Lecture notes: designing a minibinder against a DUF4252 domain protein

The target is a DUF4252 domain-containing protein from Bacteroidota, and the binder is a minibinder of 74 residues.

Target sequence: MKKLVTIGFLISLIACNQNKSSEKTDSEKENTKEVINAMLSKMYVGDRESKYPLKDTLLFSKEIVALNTKCDSITTLDTKRIANSNSPSDKPLLREGSSVSSLYEGVTDYKINKINDNGKNIEVLVTLSNKFYKDQKPWNERIILITEGGLKIDDIYFDQNLASASSLKNNLRTFSQQKIQ

Starting binder sequence: GSIIYYWDDAKRDFVRVPEDEATEEQVAKSRRDALRILAEIDAGKLADKAPDELAFIRMLAERTLDVLERRDAR

A model of the two together, with the target as the first chain:
């Protein structure tokens, strides 16, 4: 009957670890929320202050930063093409408005409603508003975080009543695939 | 698409209109209002508004003029 005693002992060790894991999990959740708050604040303040947050490798995934660089290159190349064309006053391919939100005018306030860690990524549900655009009701977005040497924003799913693109990543991909004449 | 703004005196604020849906009268009003509001901000005439609200209003006026400059080039 030594196998039954061994099983009972292992169960006791598992229960003990569960209690300790629960306390660390609560502390880890609070630290993660603080990190996420700092990231979102830096992103929205940077966007509002024209500090080009999509270039920040500490905030955004390598894929987002690379897509943004490609989009910037397209605008630069198309601007040069137009300057050398028969119609040098034409509008180049370019992006306008907020780079990181559904609202063209950008965000002044955010509230984190839920943080959902599914083991593969973290989904952050936010309610957003712009206090200076009083006719605009608050709207919701879903921010996707991945681990890439630290937490990084990998996508933002937009409010379809406000934005034509489904997400930040889709918007960058679509723009980056435009052809220059 | 691009968005432009014109001033609504009753609201004391900008109202948005999509550039591709704007009438020529709305375009002309947007240009006049953007130039006037920037001048009034610089002259201190909108001092009843907080500095961060004035920065936002300035941004909308400047974006309007940028969009209209590109529109005129087309």
């Amino acid at each position: 009957m030594k196998k039954l005693v061994t099983i009972g002992f292992l169960i006791s060790l598992i229960a003990c670890n569960q209690n300790k894991s629960s306390e660390k999990t609560d502390s880890e959740k609070e630290n993660t929320k603080e990190v996420i708050n700092a990231m979102l604040s830096k992103m929205y303040v940077g966007d509002r202050e024209s500090k080009y947050p999509l270039k920040d490798t500490l905030l955004f995934s390598k894929e987002i930063v690379a897509l943004n660089t490609k989009c910037d290159s397209i605008t630069t190349l198309d601007t040069k093409r137009i300057a050398n064309s028969n119609s040098p006053s034409d509008k180049p391919l370019l992006r306008e408005g907020s780079s990181v939100s559904s609202l063209y005018e950008g965000v002044t306030d955010y509230k984190i409603n839920k943080i959902n860690d599914n083991g593969k990524n973290i989904e952050v549900l936010v309610t957003l508003s712009n206090k200076f655009y009083k006719d605009q009701k608050p709207w919701n977005e879903r921010i996707i975080l991945i681990t890439e040497g630290g937490l990084k924003i990998d996508d933002i799913y937009f409010d379809q009543n406000l934005a034509s693109a489904s997400s930040l990543k889709n918007n960058l991909r679509t723009f980056s695939q435009q052809k220059i004449q | 698409g691009s968005i432009i703004y014109y001033w609504d005196d009753a609201k004391r604020d900008f109202v948005r209109v999509p550039e591709d849906e704007a009438t020529e009268e709305q375009v002309a009003k947007s240009r006049r209002d953007a130039l006037r509001i920037l001048a009034e901000i610089d002259a201190g005439k909108l001092a009843d508004k907080a500095p961060d609200e004035l920065a936002f209003i300035r941004m909308l006026a400047e974006r309007t003029l940028d969009v209209l400059e590109r529109r005129d080039a087309r």

All structures and all effects on binding in these notes were computed; none was measured in the laboratory.

The site on the target was built from loops. One stretch ran from S89 to S98 and included K91, L94 and E96. A second held L103, Y104 and E105, and a third ran from N130 to D135. It was a mixed surface: aromatic rings (Y104, F132, Y133) sat among positive charges (K91, K131, K134) and negative ones (E96, E105, D135).

The starting binder met this surface with its N-terminal segment, two strands and its second helix. S2 hydrogen-bonded to the target's K91 and E96, I3 packed against Y104, and Y5 and R16 both engaged E105. On the helix, D52 paired with K131, E53 and F56 lay against F132, and R63 hydrogen-bonded to the backbone of Y104. Near the end of that helix, R70 and A73 reached the first loop. Each design below changed the best design so far, and its mutations were kept only if the prediction improved.

1. Let's talk about Y5->I. Y5 sat on the binder's first strand, where it packed against the target's E105 and hydrogen-bonded to it. Isoleucine is greasy, with no polar group in its side chain. The mutation was predicted to hurt binding to the target, and the best design so far stayed as it was. The model gave no dependable placement for the new complex, so its contacts can't be read. A likely reason is that isoleucine could not replace the hydrogen bond to a charged glutamate.

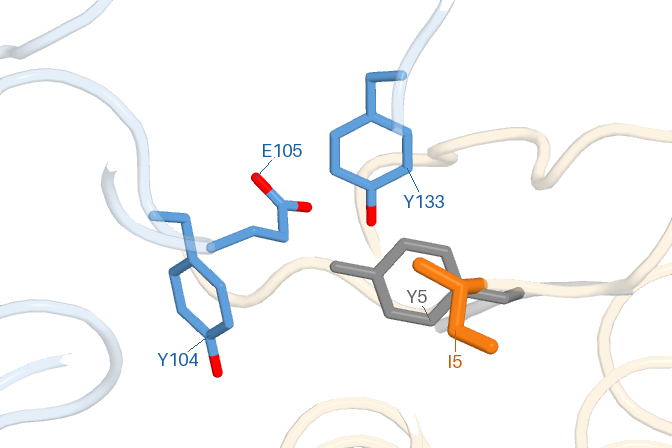
Close-up of Y5->I with target residues Y104, E105 and Y133; the old side chain is gray, the new one orange and the target blue. Dashes in these pictures mark polar contacts in a single prediction; the text counts only contacts that most of the models share.

2. The next design carried I3->E. I3, also on the first strand, packed against the target's Y104, and the mutation put a negative charge in place of an oily side chain. For the I3->E variant, we'd have expected binding to be weaker than that of the best design so far, which was kept. Again no reliable pose came out. Glutamate probably suited this spot badly because it gave up greasy packing on an aromatic ring and brought a negative charge near the target's own E105.

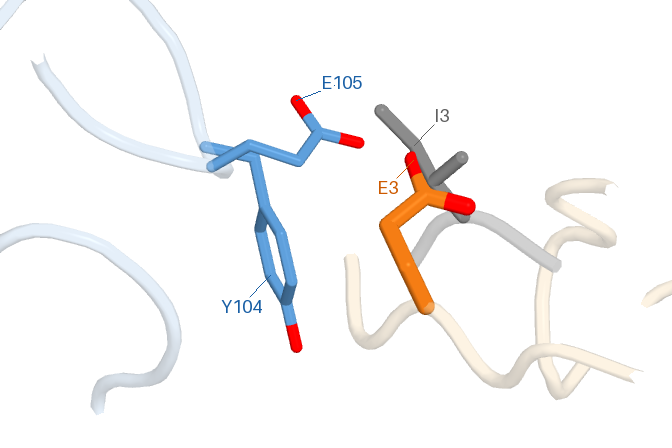
Close-up of I3->E with target residues Y104 and E105.

3. In this design the mutation was R16->F, on the binder's second strand. R16 formed a salt bridge with the target's E105, and it also hydrogen-bonded to Y133 and packed on it. Phenylalanine keeps the bulk but has no charge. Probably, R16->F left the binder binding the target far less tightly, by the model's estimate, and it was not carried forward. The modelled complex was too uncertain to show new contacts. The simplest inference is that E105 lost its positively charged partner.

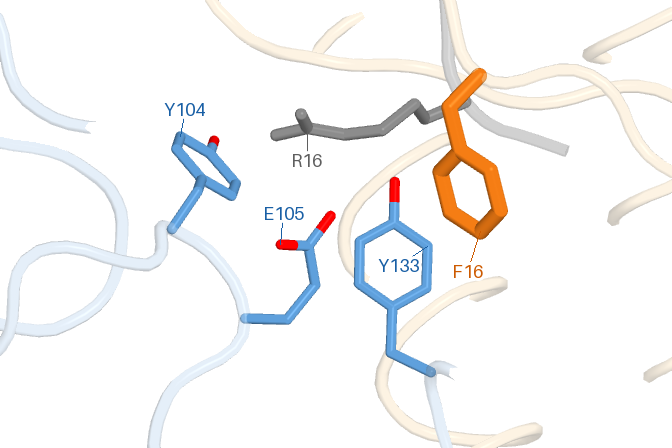
Close-up of R16->F, the variant laid onto the earlier design's pose, with target residues Y104, E105 and Y133.

4. Three mutations came together here: Y5->F/V67->A/A73->L. Y5 held its hydrogen bond to the target's E105. V67, on the second helix, made only glancing contact with E96 and Y104, and A73, further along that helix, packed on S89. Note on Y5->F/V67->A/A73->L: predicted binding went down, and the best design so far stood. No trustworthy pose was available, and the drop can't be assigned to any one of the three. Phenylalanine does lack tyrosine's hydroxyl, so a lost hydrogen bond at E105 may have contributed.

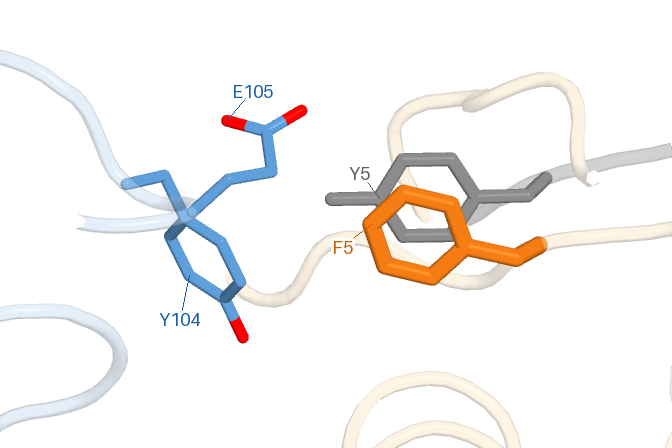
Close-up of Y5->F with target residues Y104 and E105.

5. This design tested A73->V alone. A73 packed on the target's S89 near the end of the second helix, and valine is slightly larger and just as nonpolar. If A73->V were made, binding of this binder to the target would probably be untouched, according to the prediction. The mutation was not adopted. In the model V73 only grazed S89, so the extra bulk seems to have found nothing useful to press against.

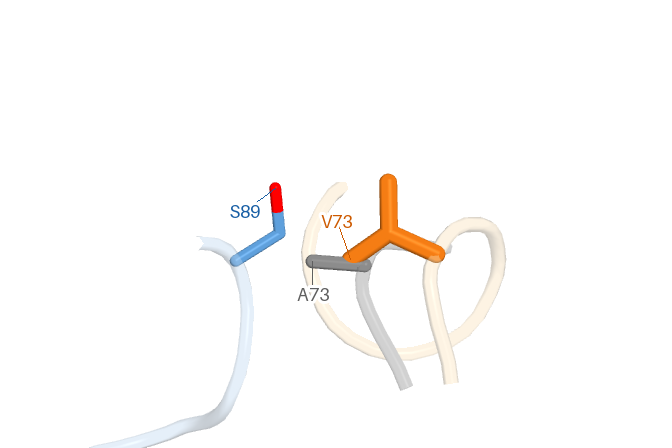
Close-up of A73->V with target residue S89.

6. Next came R70->W, on the second helix. R70 had mixed surroundings: it formed a salt bridge with the target's E96 and packed on L94, but it also sat close to K91, another positive charge. Once R70->W was in the sequence, predicted affinity was higher, and W70 became part of the best design so far. The tryptophan packed on K91 and L94, and the salt bridge to E96 was gone. Removing the like charge beside K91 and offering a broad aromatic surface probably outweighed that loss.

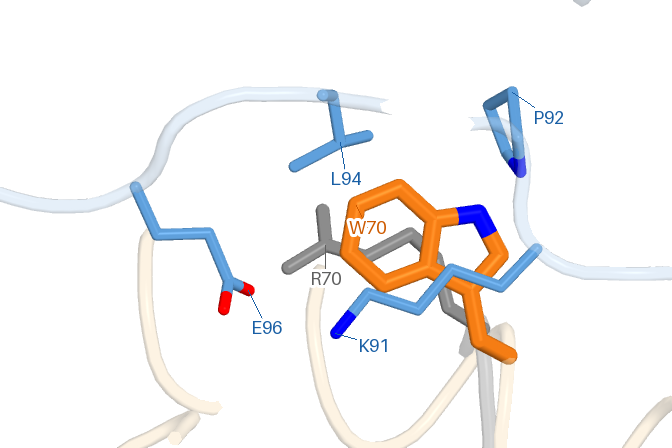
Close-up of R70->W with target residues K91, P92, L94 and E96.

7. Let's talk about I3->A, made with W70 in place. I3 still packed on the target's Y104, and alanine keeps the nonpolar character but cuts the side chain short. The mutation was predicted to hurt binding to the target, so I3 stayed. A3 still touched Y104. Elsewhere W70 gained packing on P92, while the binder's K11 lost a salt bridge with D135. The smaller side chain probably covered less of the tyrosine, though the lost salt bridge may also have counted.

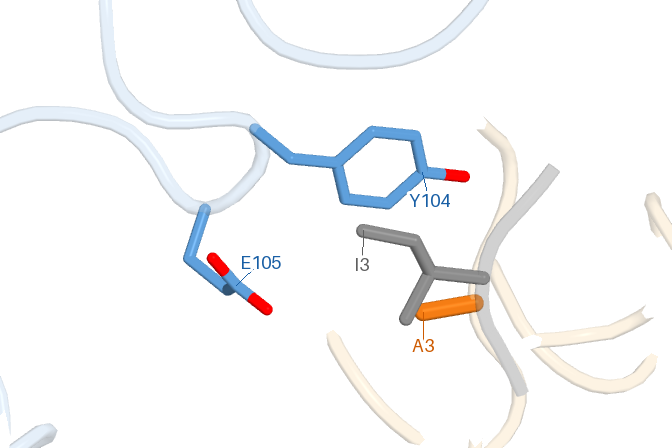
Close-up of I3->A with target residues Y104 and E105.

8. The mutation here was D13->R, on the second strand. D13 made only slight contact with the target's F132, and the change reversed its charge from negative to positive. For the D13->R variant, we'd have expected binding to be stronger than that of the best design so far, and R13 was carried forward alongside W70. The new arginine formed a salt bridge with the target's D135 and packed on K134. The gain plausibly came from pairing a positive charge with D135, where the binder had previously offered a negative one nearby.

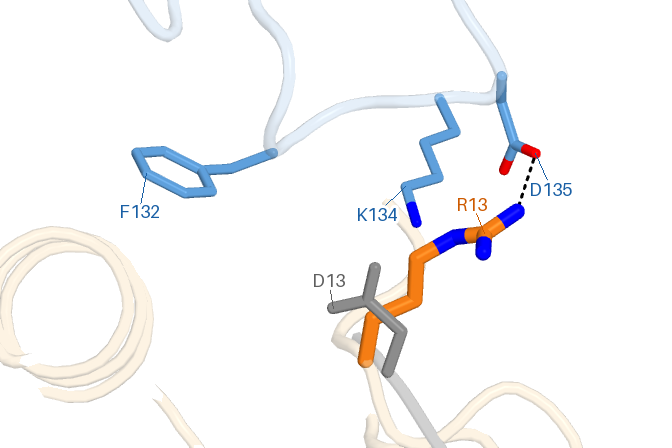
Close-up of D13->R with target residues F132, K134 and D135.

9. This design added V15->R, two positions along the same strand. V15 had no steady contact with the target. Probably, V15->R left the binder binding the target just as tightly, in the model's view, and it was not kept at this point. R15 did form a salt bridge with the target's D135, but R13 lost its packing on K134. Since R13 already paired with D135, a second arginine there may have added little.

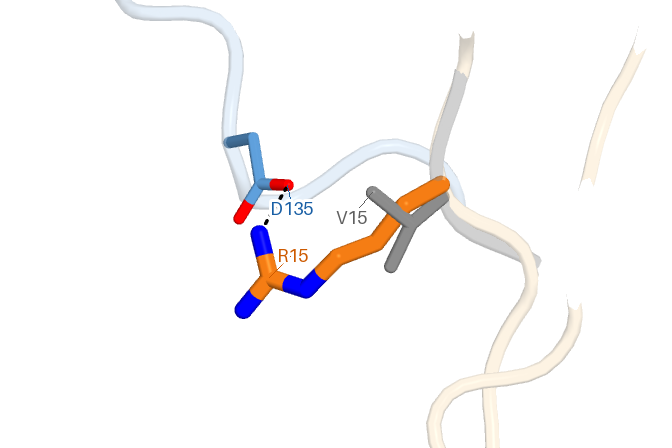
Close-up of V15->R with target residue D135.

10. The next design changed S2->A, near the binder's N-terminus. S2 hydrogen-bonded to both K91 and E96 of the target, and alanine is nearly the same size but has no hydroxyl. Note on S2->A: predicted binding went down by a wide margin, and S2 was retained. A2 was left with only marginal contact to E96 and Y104, while R13 lost its packing on K134 and W70 its packing on L94. The likely cause is the loss of hydrogen bonding to two charged residues.

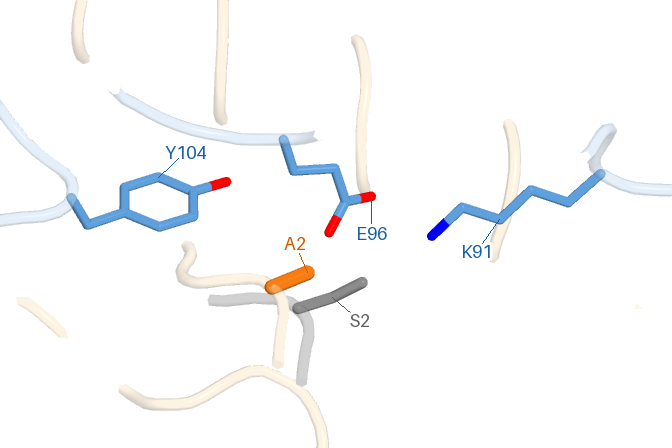
Close-up of S2->A with target residues K91, E96 and Y104.

11. Here the mutation was E53->K, on the second helix. E53 packed on the target's F132, and lysine swaps its negative charge for a positive one. If E53->K were made, binding of this binder to the target would probably be badly compromised, according to the prediction, so E53 stayed. K53 still packed on F132, so the listed contacts don't explain the size of the drop. One possibility is charge, since the target's K131 is next to F132 and would not welcome a lysine nearby.

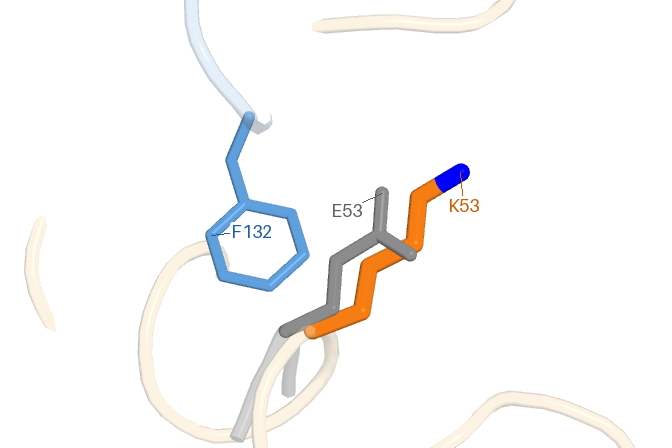
Close-up of E53->K with target residue F132.

12. This design returned to the N-terminus with S2->V. The serine still held its hydrogen bonds to the target's K91 and E96, and valine is both larger and nonpolar. Once S2->V was in the sequence, predicted affinity was far lower, and the best design so far was unchanged. V2 packed on E96 but hydrogen-bonded to nothing on the target. Contact alone was evidently not enough here: a greasy side chain probably could not satisfy the charged pair that serine had served.

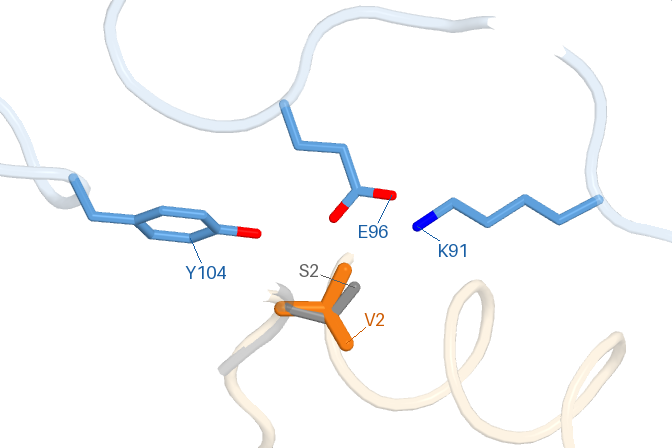
Close-up of S2->V with target residues K91, E96 and Y104.

13. Let's talk about V67->K. V67, on the second helix, just brushed the target's E96, and lysine would bring length and a positive charge. The mutation was predicted to hurt binding to the target severely, and V67 was kept. Yet K67 formed a salt bridge with E96 and a hydrogen bond with Y104, and the binder's Y5 gained packing on Y104. These contacts look favorable and don't explain the result. It is a useful warning that new contacts on a list don't guarantee a better prediction.

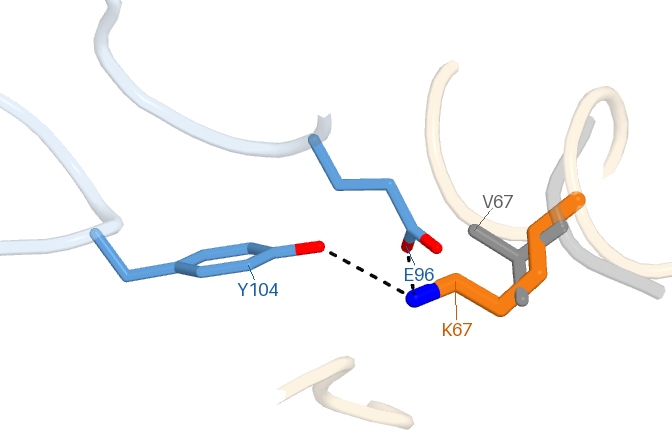
Close-up of V67->K, the old binder laid onto the new pose, with target residues E96 and Y104.

14. Three mutations were combined: Y5->E/D52->F/R63->K. Y5 hydrogen-bonded to the target's E105 and packed on it. D52 formed a salt bridge with K131 and packed on F132, and R63 packed on Y104 and hydrogen-bonded to its backbone. For the Y5->E/D52->F/R63->K variant, we'd have expected binding to be far weaker than that of the best design so far, and none of the three was carried on. No confident complex was modelled, and the separate effects can't be told apart. Charge offers a partial reason: E5 would face E105, and F52 could not pair with K131.

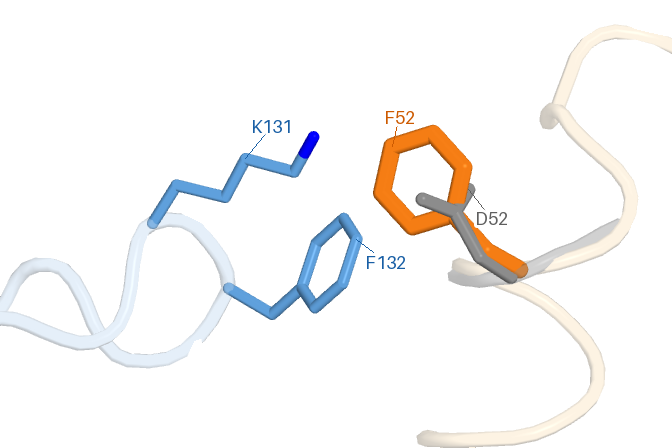
Close-up of D52->F, the variant laid onto the earlier design's pose, with target residues K131 and F132.

15. The second strand came up again with R16->I. R16 still bridged to the target's E105 and both hydrogen-bonded to Y133 and packed on it. Isoleucine is shorter, branched and uncharged. Probably, R16->I left the binder binding the target much less tightly, as modelled, and R16 remained. The pose was too unsure to read contacts from. As with phenylalanine at this position, the missing positive charge opposite E105 is the most likely reason.

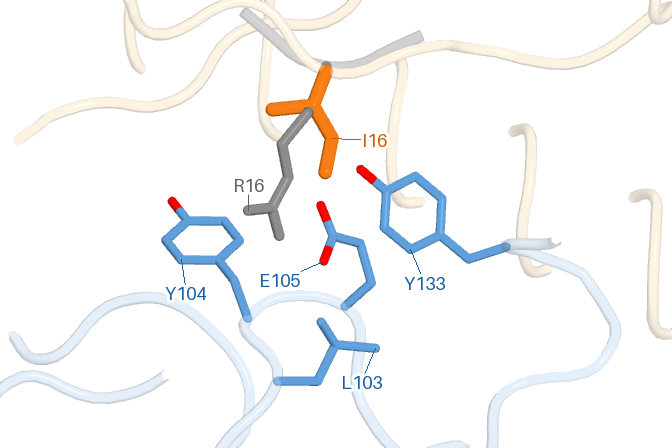
Close-up of R16->I, the variant laid onto the earlier design's pose, with target residues L103, Y104, E105 and Y133.

16. This design placed leucine at the same position, R16->L, giving up the same salt bridge to E105 and the same contacts with the target's Y133. Leucine is also uncharged but is more flexible than isoleucine. Note on R16->L: predicted binding went down sharply, and the arginine was kept. Once more the model settled on no dependable pose. Changing the shape of the nonpolar side chain made no evident difference, which fits the view that charge and polarity mattered here.

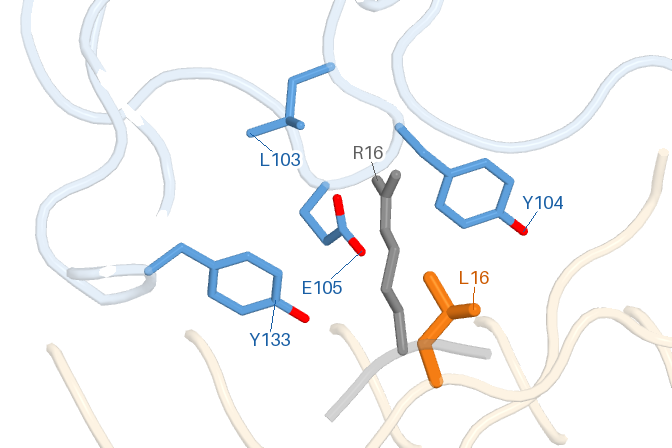
Close-up of R16->L with target residues L103, Y104, E105 and Y133.

17. The mutations in this design were Y5->H/V15->R/A55->R. Y5 packed on the target's E105 and hydrogen-bonded to it, while V15 and A55, the latter on the second helix, had no steady contact with the target. If Y5->H/V15->R/A55->R were made, binding of this binder to the target would probably be improved, and all three were carried forward. H5 kept the hydrogen bond to E105 and packed on both Y104 and E105. R15 formed a salt bridge with D135, and R55 still touched nothing steadily. F56 gained packing on Y133 and L60 on E105. R16 now hydrogen-bonded to Y133 through its backbone rather than its side chain, and R13 lost its packing on K134. V15->R alone had made no difference, so the gain probably needed Y5->H, A55->R or the combination; which one is unresolved. Histidine does suit the spot, being aromatic and still able to hydrogen-bond.

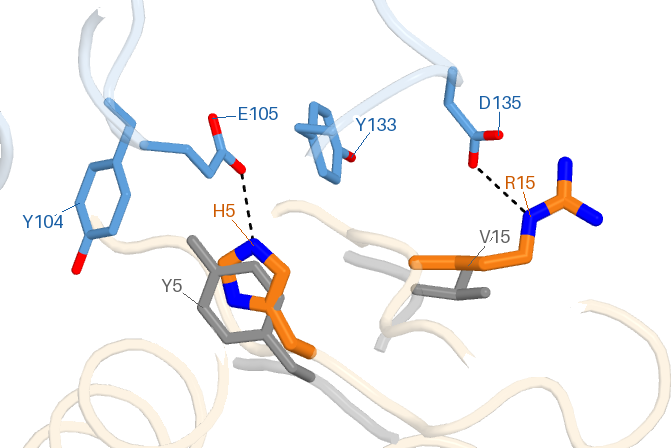
Close-up of Y5->H and V15->R with target residues Y104, E105, Y133 and D135.

That last design was the best overall. It carried Y5->H, D13->R, V15->R, A55->R and R70->W, and it was predicted to bind far better than the starting binder.

Final binder sequence: GSIIHYWDDAKRRFRRVPEDEATEEQVAKSRRDALRILAEIDAGKLADKAPDELRFIRMLAERTLDVLEWRDAR

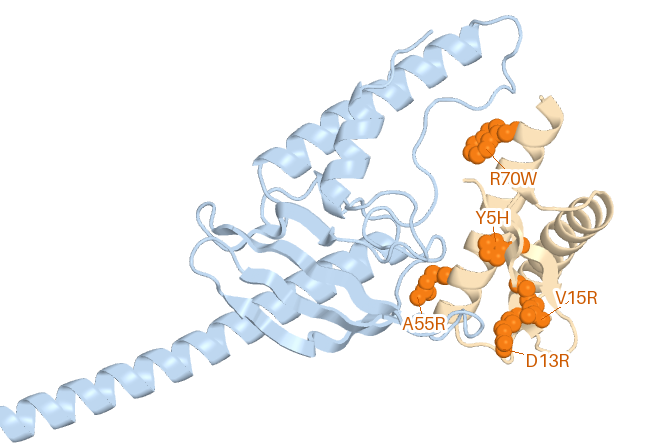
The whole final complex, with the target in pale blue, the binder in pale orange and the side chains that differ from the start as orange spheres.

What does this target want from a binder? The predictions favor matching its charges first. Position 16 should be arginine, facing E105 and Y133; phenylalanine, isoleucine and leucine all did far worse there. Position 2 should be a small polar residue such as serine, which reaches K91 and E96; neither alanine nor valine could stand in for it. Position 13 favors arginine, which pairs with D135. Arginine at 15 can reach D135 too, but by itself it added nothing.

The aromatic patches want a good fit. Position 3 favors a full-sized nonpolar side chain against Y104, since alanine was too small and glutamate was worse than isoleucine. Position 5 seems to want a ring that can also hydrogen-bond to E105. Tyrosine served and histidine came with a gain, though in company; isoleucine lost, and phenylalanine and glutamate lost only within groups. At position 70, tryptophan against K91 and L94 was favored over arginine.

On the second helix, E53 should keep its negative charge near F132, and V67 should not become lysine. Position 73 tolerated valine as well as alanine. D52 and R63 make sensible contacts with K131 and Y104, but they were changed only together with Y5, so their own importance remains open. Above all, avoid placing positive charge beside K91 or K131, avoid negative charge near E105, and don't trade a polar partner of a charged residue for a greasy one.